Mutating a minibinder against elongation factor 1-beta

The target is elongation factor 1-beta.

Target sequence: MRFYWAIKLLEGMSMGKHFVLAITDVMPEGVLSDDEMEELKAKLEEALKPLDTVIEVCKFEPVAFGLKKFKMRLKIPEELEGGTQPVEDALEAVDGIQRAEIGMVSRI

Starting minibinder: GPEKEYIEYTEEKDATDMSNADINALLDKLEDAAAALGIPKRNIFYNVRRYDASGRRRILIIVIFAENEADIEILVPVLR

Predicted structure:
């Protein structure tokens, strides 16, 4: 095919790469040091890999009395089968996580 | 760059009888109208929530961040 390289370039630029941004709260089960929060964050990143979902921003937000939560901005493929529910389920399945909740979503 | 001041507008809409396709079509229409005003997609947020445990009743929540009230006045009819 004479246009193979042109087709391949268009595939990278335009095809199938629609995303949503999701503001997400993730509550660990207990009080963690910043080092423990970083370790848990790495486990969250691994849990999201099969879903092609990236943590773009992650803050450790104080909640109360030493407890901190992760405040995250997730980039989720728009065509992900099952929508955002599999993302919440994957986050909640990580040992040490009490709850994960996706709040507001933007189609970018 | 400097942070902009935005007007936050929230619309709640009964979505019980809206399919996912209906919701996406509404969002497409809103995003097109917003783009004409210079409002990017990242300034428009939404969520679909269930009213009850059965999941039969649904509400669509849309939040728009705009630089002025006149833009909101143009966009609100699109949602209705």
């Amino acid at each position: 095919m004479r246009f193979y390289w042109a087709i391949k370039l268009l595939e990278g630029m335009s095809m199938g790469k629609h995303f949503v941004l999701a503001i997400t709260d993730v509550m660990p089960e207990g009080v963690l040091s910043d080092d423990e929060m970083e370790e848990l964050k790495a486990k969250l990143e691994e849990a999201l890999k099969p879903l092609d979902t990236v943590i773009e921003v992650c803050k450790f937000e104080p909640v109360a009395f030493g407890l901190k939560k992760f405040k995250m901005r997730l980039k989720i493929p728009e065509e992900l089968e099952g929508g955002t529910q599999p993302v919440e389920d994957a986050l909640e399945a990580v040992d040490g996580i009490q709850r994960a909740e996706i709040g507001m979503v933007s189609r970018i | 760059g400097p942070e902009k001041e935005y007007i936050e507008y929230t619309e709640e809409k009964d979505a019980t009888d809206m399919s996912n396709a209906d919701i996406n079509a509404l969002l497409d229409k809103l995003e097109d109208a917003a783009a004409a005003l210079g409002i990017p997609k990242r300034n428009i947020f939404y969520n679909v929530r269930r009213y009850d445990a059965s999941g039969r009743r649904r509400i669509l929540i849309i939040v728009i961040f705009a630089e002025n009230e006149a833009d909101i006045e143009i966009l609100v009819p699109v949602l209705r």

All structures and effects on binding described here are computed predictions, and none comes from an experiment.

Variant 1. The mutation E31P replaces a glutamate in the binder's first helix that forms a salt bridge with target R107. Compared with the starting design, which serves as the first reference, the variant is predicted to bind more weakly, and it cannot be placed reliably on the target. Proline has no charge to offer arginine and tends to disrupt helices, so either effect could be responsible.

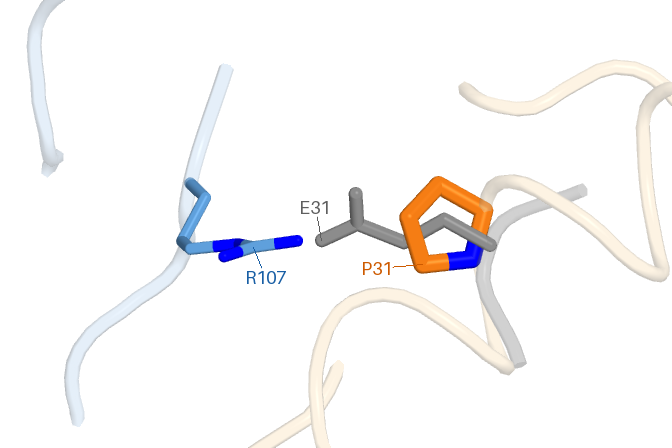
Binder mutation E31P near target R107, with the old side chain in gray, the new one in orange and target residues in blue. Each close-up shows one of several predicted models, with close polar atoms joined by dashes; the text counts only contacts that most of the models share.

Variant 2. F45Y adds a hydroxyl to a ring on the binder's second strand that rests against target strand residues M104, V105 and S106. Predicted binding is essentially unchanged, and the reference stays. The binder shifts position, but tyrosine touches the same residues, suggesting that the hydroxyl adds little.

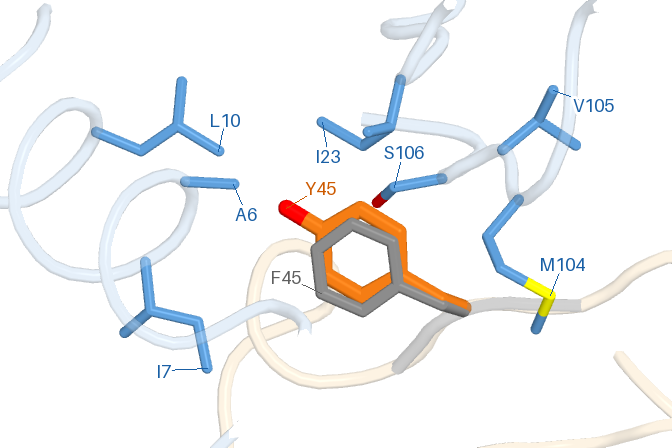
F45Y with target A6, I7, L10, I23 and M104 to S106.

Variant 3. Y46F removes the hydroxyl from the next binder residue, which pairs backbone to backbone with target V105 and lies against V105 and R107. This mutation is computed to be favorable, and the variant becomes the reference. Phenylalanine preserves these interactions, while binder I61 gains contact with target M104. A less polar ring may settle more easily here, although its own contacts do not explain the gain.

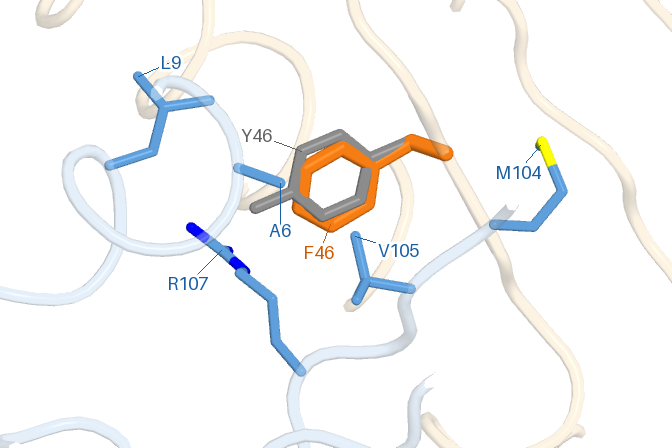
Y46F with target A6, L9, M104, V105 and R107.

Variant 4. R42Y and V48I alter two binder loop positions together. R42 only grazes target L21, S106 and I108, and V48 has no consistent partner on the target. The pair ranks far worse than the reference and is dropped. No dependable binding geometry emerges. The sparse original contacts do not account for so large a loss, and neither mutation can be singled out.

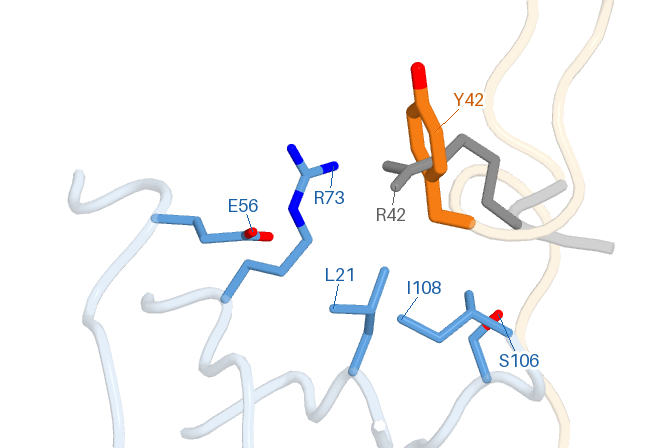
R42Y with target L21, E56, R73, S106 and I108.

Variant 5. F45W enlarges the binder ring that, in the current reference, touches target I23 as well as M104, V105 and S106. The variant is predicted to bind much more tightly and takes over as the reference. Tryptophan keeps those neighbors and also reaches target L21. The binder shifts, and its N47 loses a hydrogen bond to the backbone of target G103. The broad indole probably covers this hydrophobic patch more fully than phenylalanine or tyrosine can, outweighing the lost bond.

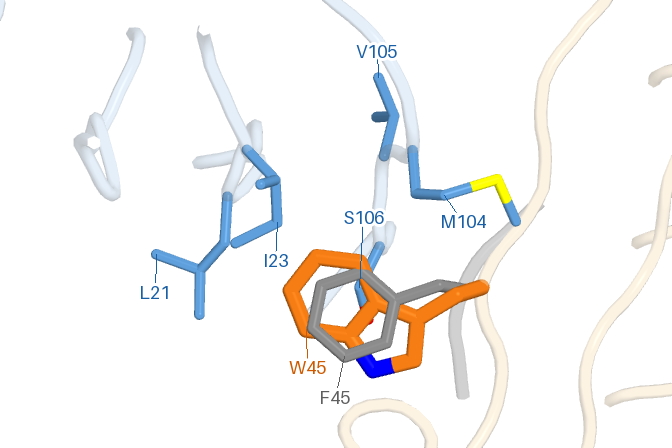
F45W with target L21, I23, M104, V105 and S106.

Variant 6. D28A removes a carboxylate from the binder's first helix that, like E31, forms a salt bridge with target R107. Predicted binding is reduced, so aspartate is retained. Alanine makes only marginal contact with the arginine. The likely cost is the lost charge pairing, for which E31 alone does not seem to compensate.

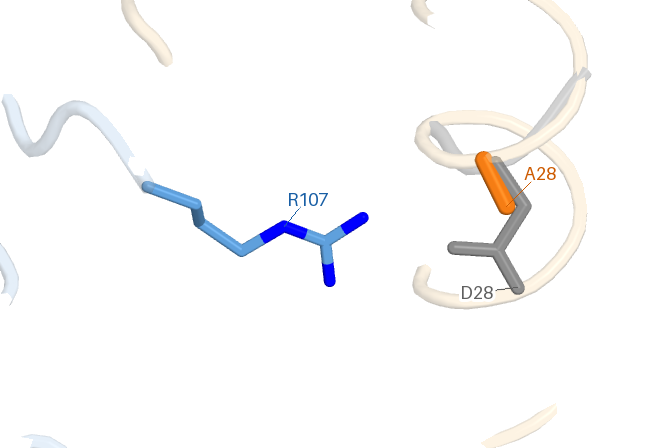
D28A with target R107.

Variant 7. One helical turn earlier, N24W replaces a binder asparagine that hydrogen-bonds to target R107. The change is disfavored by the calculation and is not kept. Tryptophan lies against the arginine, but the hydrogen bond is gone and binder L27 no longer contacts R107. The bulky ring may disturb the way the helix fits around this side chain.

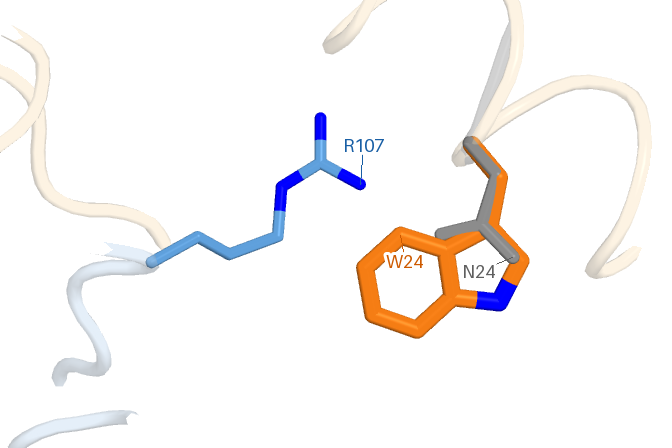
N24W with target R107.

Variant 8. L27H and E31K are introduced together in the binder's first helix, where L27 rests against target R107 and E31 pairs with its charge. The variant is predicted to bind far more weakly than the reference, and its position on the target is uncertain. Histidine makes a greasy contact more polar, while lysine brings a positive charge toward arginine. Both could hurt, but this variant cannot separate them.

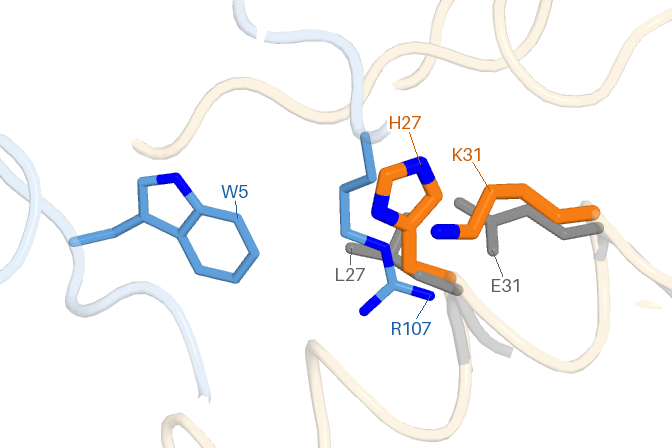
L27H and E31K with target W5 and R107.

Variant 9. E31K now appears alone, reversing the charge of the binder's salt-bridge partner for target R107 while leaving L27 intact. It too ranks far worse, again with no reliable placement. The reversal is thus sufficient for a large predicted loss, probably because attraction gives way to repulsion. The effect of L27H remains unknown.

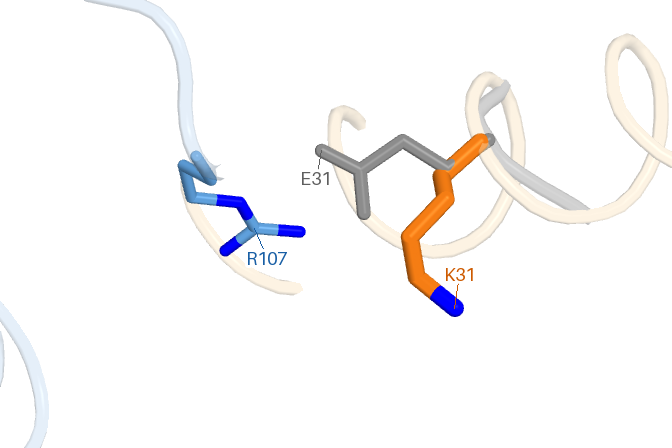
E31K with target R107.

Variant 10. L27E puts an acid in place of the binder leucine that touches target R107, and R49L replaces a binder loop arginine with no stable target contact. Together they are computed to be strongly unfavorable, and the reference stands. The prediction settles on no clear arrangement of the complex. Another acid might seem to suit R107, but it sacrifices nonpolar contact and could repel binder D28 and E31. R49L may equally be responsible.

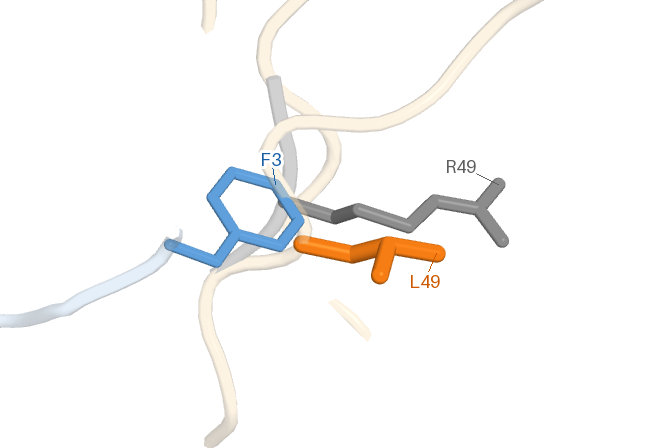
R49L with target F3.

Variant 11. E31F exchanges the binder glutamate that pairs with target R107 for an aromatic ring. Predicted binding is sharply reduced, and no trustworthy docked position is found. Aromatic rings can stack against arginine, but phenylalanine appears to be a poor substitute for a negative charge at this position.

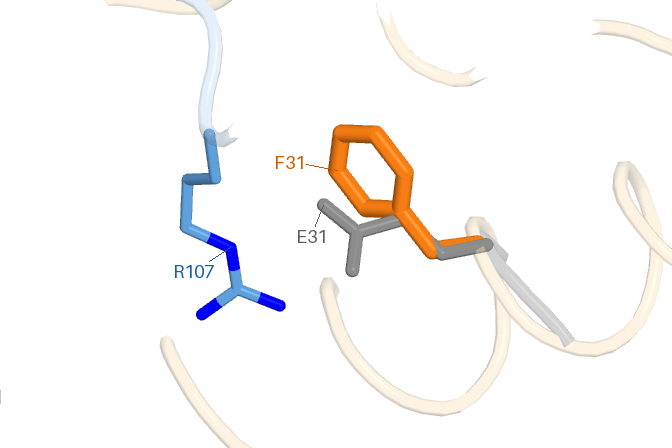
E31F with target R107.

Variant 12. V63F enlarges a residue on the binder's third strand that contacts target M104. The variant ranks worse, so valine stays. Phenylalanine still touches M104, whereas binder N47 loses its contact with that methionine and regains the hydrogen bond to the backbone of target G103. The larger ring may crowd the packing around M104.

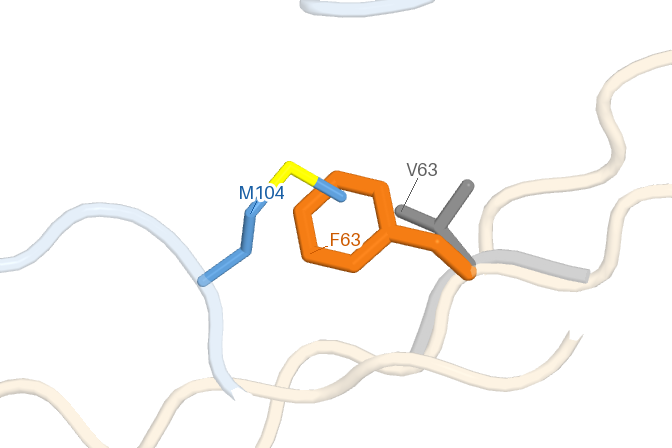
V63F with target M104.

Variant 13. E31Q keeps roughly the size and shape of the binder glutamate opposite target R107 but removes its charge. The variant is predicted to bind more weakly and is set aside. Glutamine hardly reaches the arginine. The loss is smaller than with lysine or phenylalanine, yet every replacement tried here is unfavorable, which points to the charge itself as important.

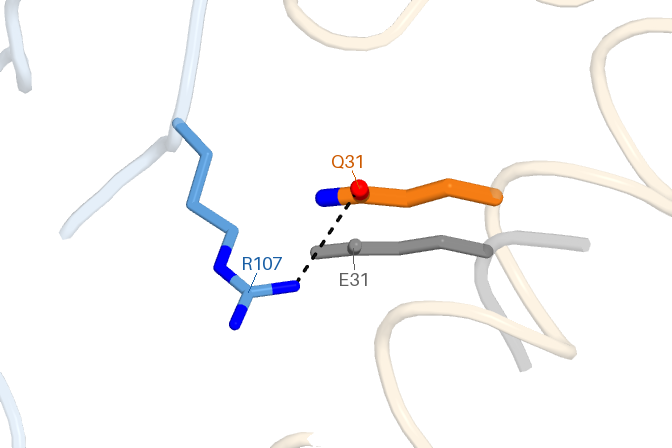
E31Q with target R107.

Variant 14. V48W and D52L change two binder loop residues, neither of which has a persistent contact with the target. The combination is favored by the calculation and becomes the reference. W48 now lies against target V105, while L52 stays out of steady contact. Elsewhere, binder R49 forms a salt bridge with target E88, binder R42 meets target I108 and binder V63 meets target F3, although binder N24 loses its hydrogen bond to R107. The wider interface plausibly explains the gain, but the credit cannot be divided between the mutations.

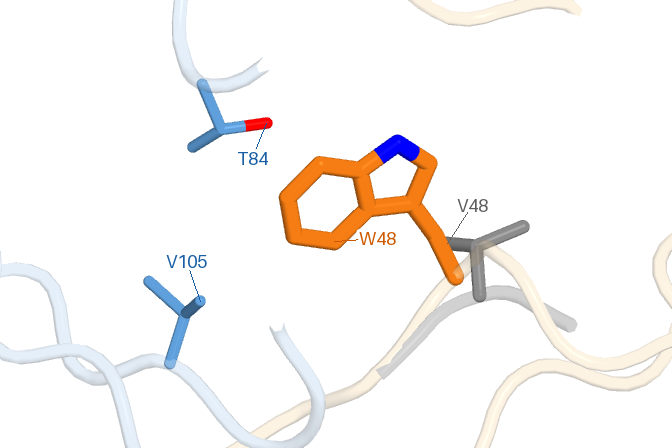
V48W with target T84 and V105.

Variant 15. W45F restores the binder's original phenylalanine where tryptophan now touches target I7, L21, I23 and M104 to S106. The reversal is computed to be strongly unfavorable, so W45 remains. The smaller ring loses I7 and L21, and the binder shifts. Its K41 gives up contacts with target R107's backbone and I108, while its R42 leaves target L10 and approaches the like-charged target R73. Binder N24 and N47 recover their hydrogen bonds, but these apparently cannot make up for the indole's reach.

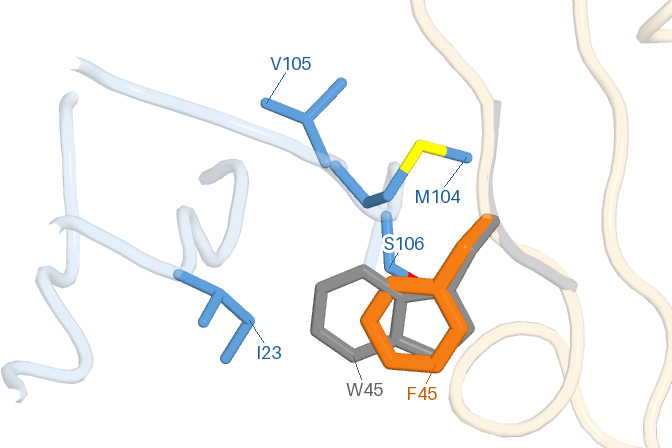
W45F with target I23, M104, V105 and S106.

Variant 16. I44M changes a residue on the binder's second strand whose backbone hydrogen-bonds to target S106. Predicted binding is reduced, and isoleucine is kept. That bond survives, but binder K41 loses its hydrogen bond to the backbone of target R107, binder R42 leaves target I108, and binder F46 no longer packs against target V105. The effect seems indirect: branched isoleucine may support the strand better than flexible methionine.

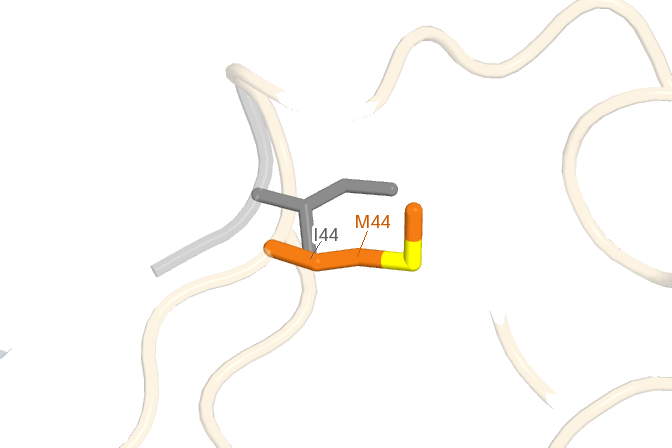
Close-up of I44M in the binder.

Variant 17. L27A shortens the binder leucine that lies against target R107. The variant ranks worse than the reference. Alanine scarcely contacts the arginine, and binder K41, R42 and F46 lose the same interactions as with I44M. Leucine probably helps hold R107 in place, steadying the neighboring contacts.

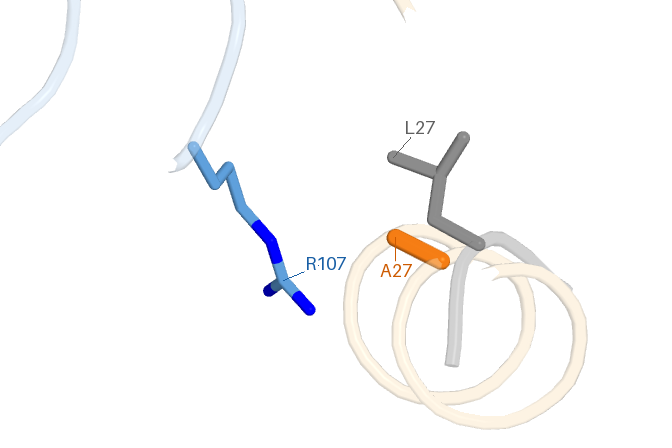
L27A with target R107.

The best design overall is variant 14, which carries F45W, Y46F, V48W and D52L. It is predicted to bind much more tightly than the starting design, and its interface is modelled with confidence.

Final sequence: GPEKEYIEYTEEKDATDMSNADINALLDKLEDAAAALGIPKRNIWFNWRRYLASGRRRILIIVIFAENEADIEILVPVLR

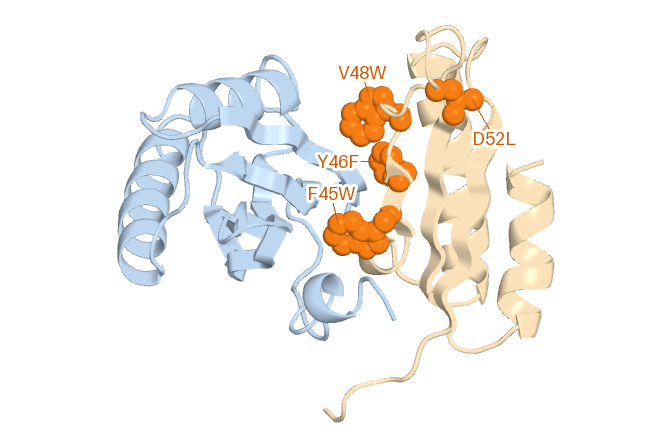
The final complex, with the target in pale blue, the binder in pale orange and the side chains that differ from the start as orange spheres.

The predictions favor a binder that pairs with the target strand around V105 and S106, using the backbones of binder positions 44 and 46. Along that binder strand, they prefer isoleucine to methionine at 44 and phenylalanine to tyrosine at 46. The clearest gain comes from tryptophan at 45, which spans the hydrophobic surface formed by target I7, L21, I23 and M104. Compact valine at binder position 63 suits M104 better than phenylalanine. Binder W48 and L52 are favored as a pair, accompanied by added contact with target V105 and a salt bridge from binder R49 to target E88.

Target R107 is the other focus. The calculations favor acids at binder positions 28 and 31, with leucine at 27 providing nonpolar support. They disfavor removing either charge, especially through lysine or phenylalanine at 31, and likewise shortening L27 or placing tryptophan at 24. The hydrogen bonds from binder N24 and N47 appear more expendable, since the best design does without them.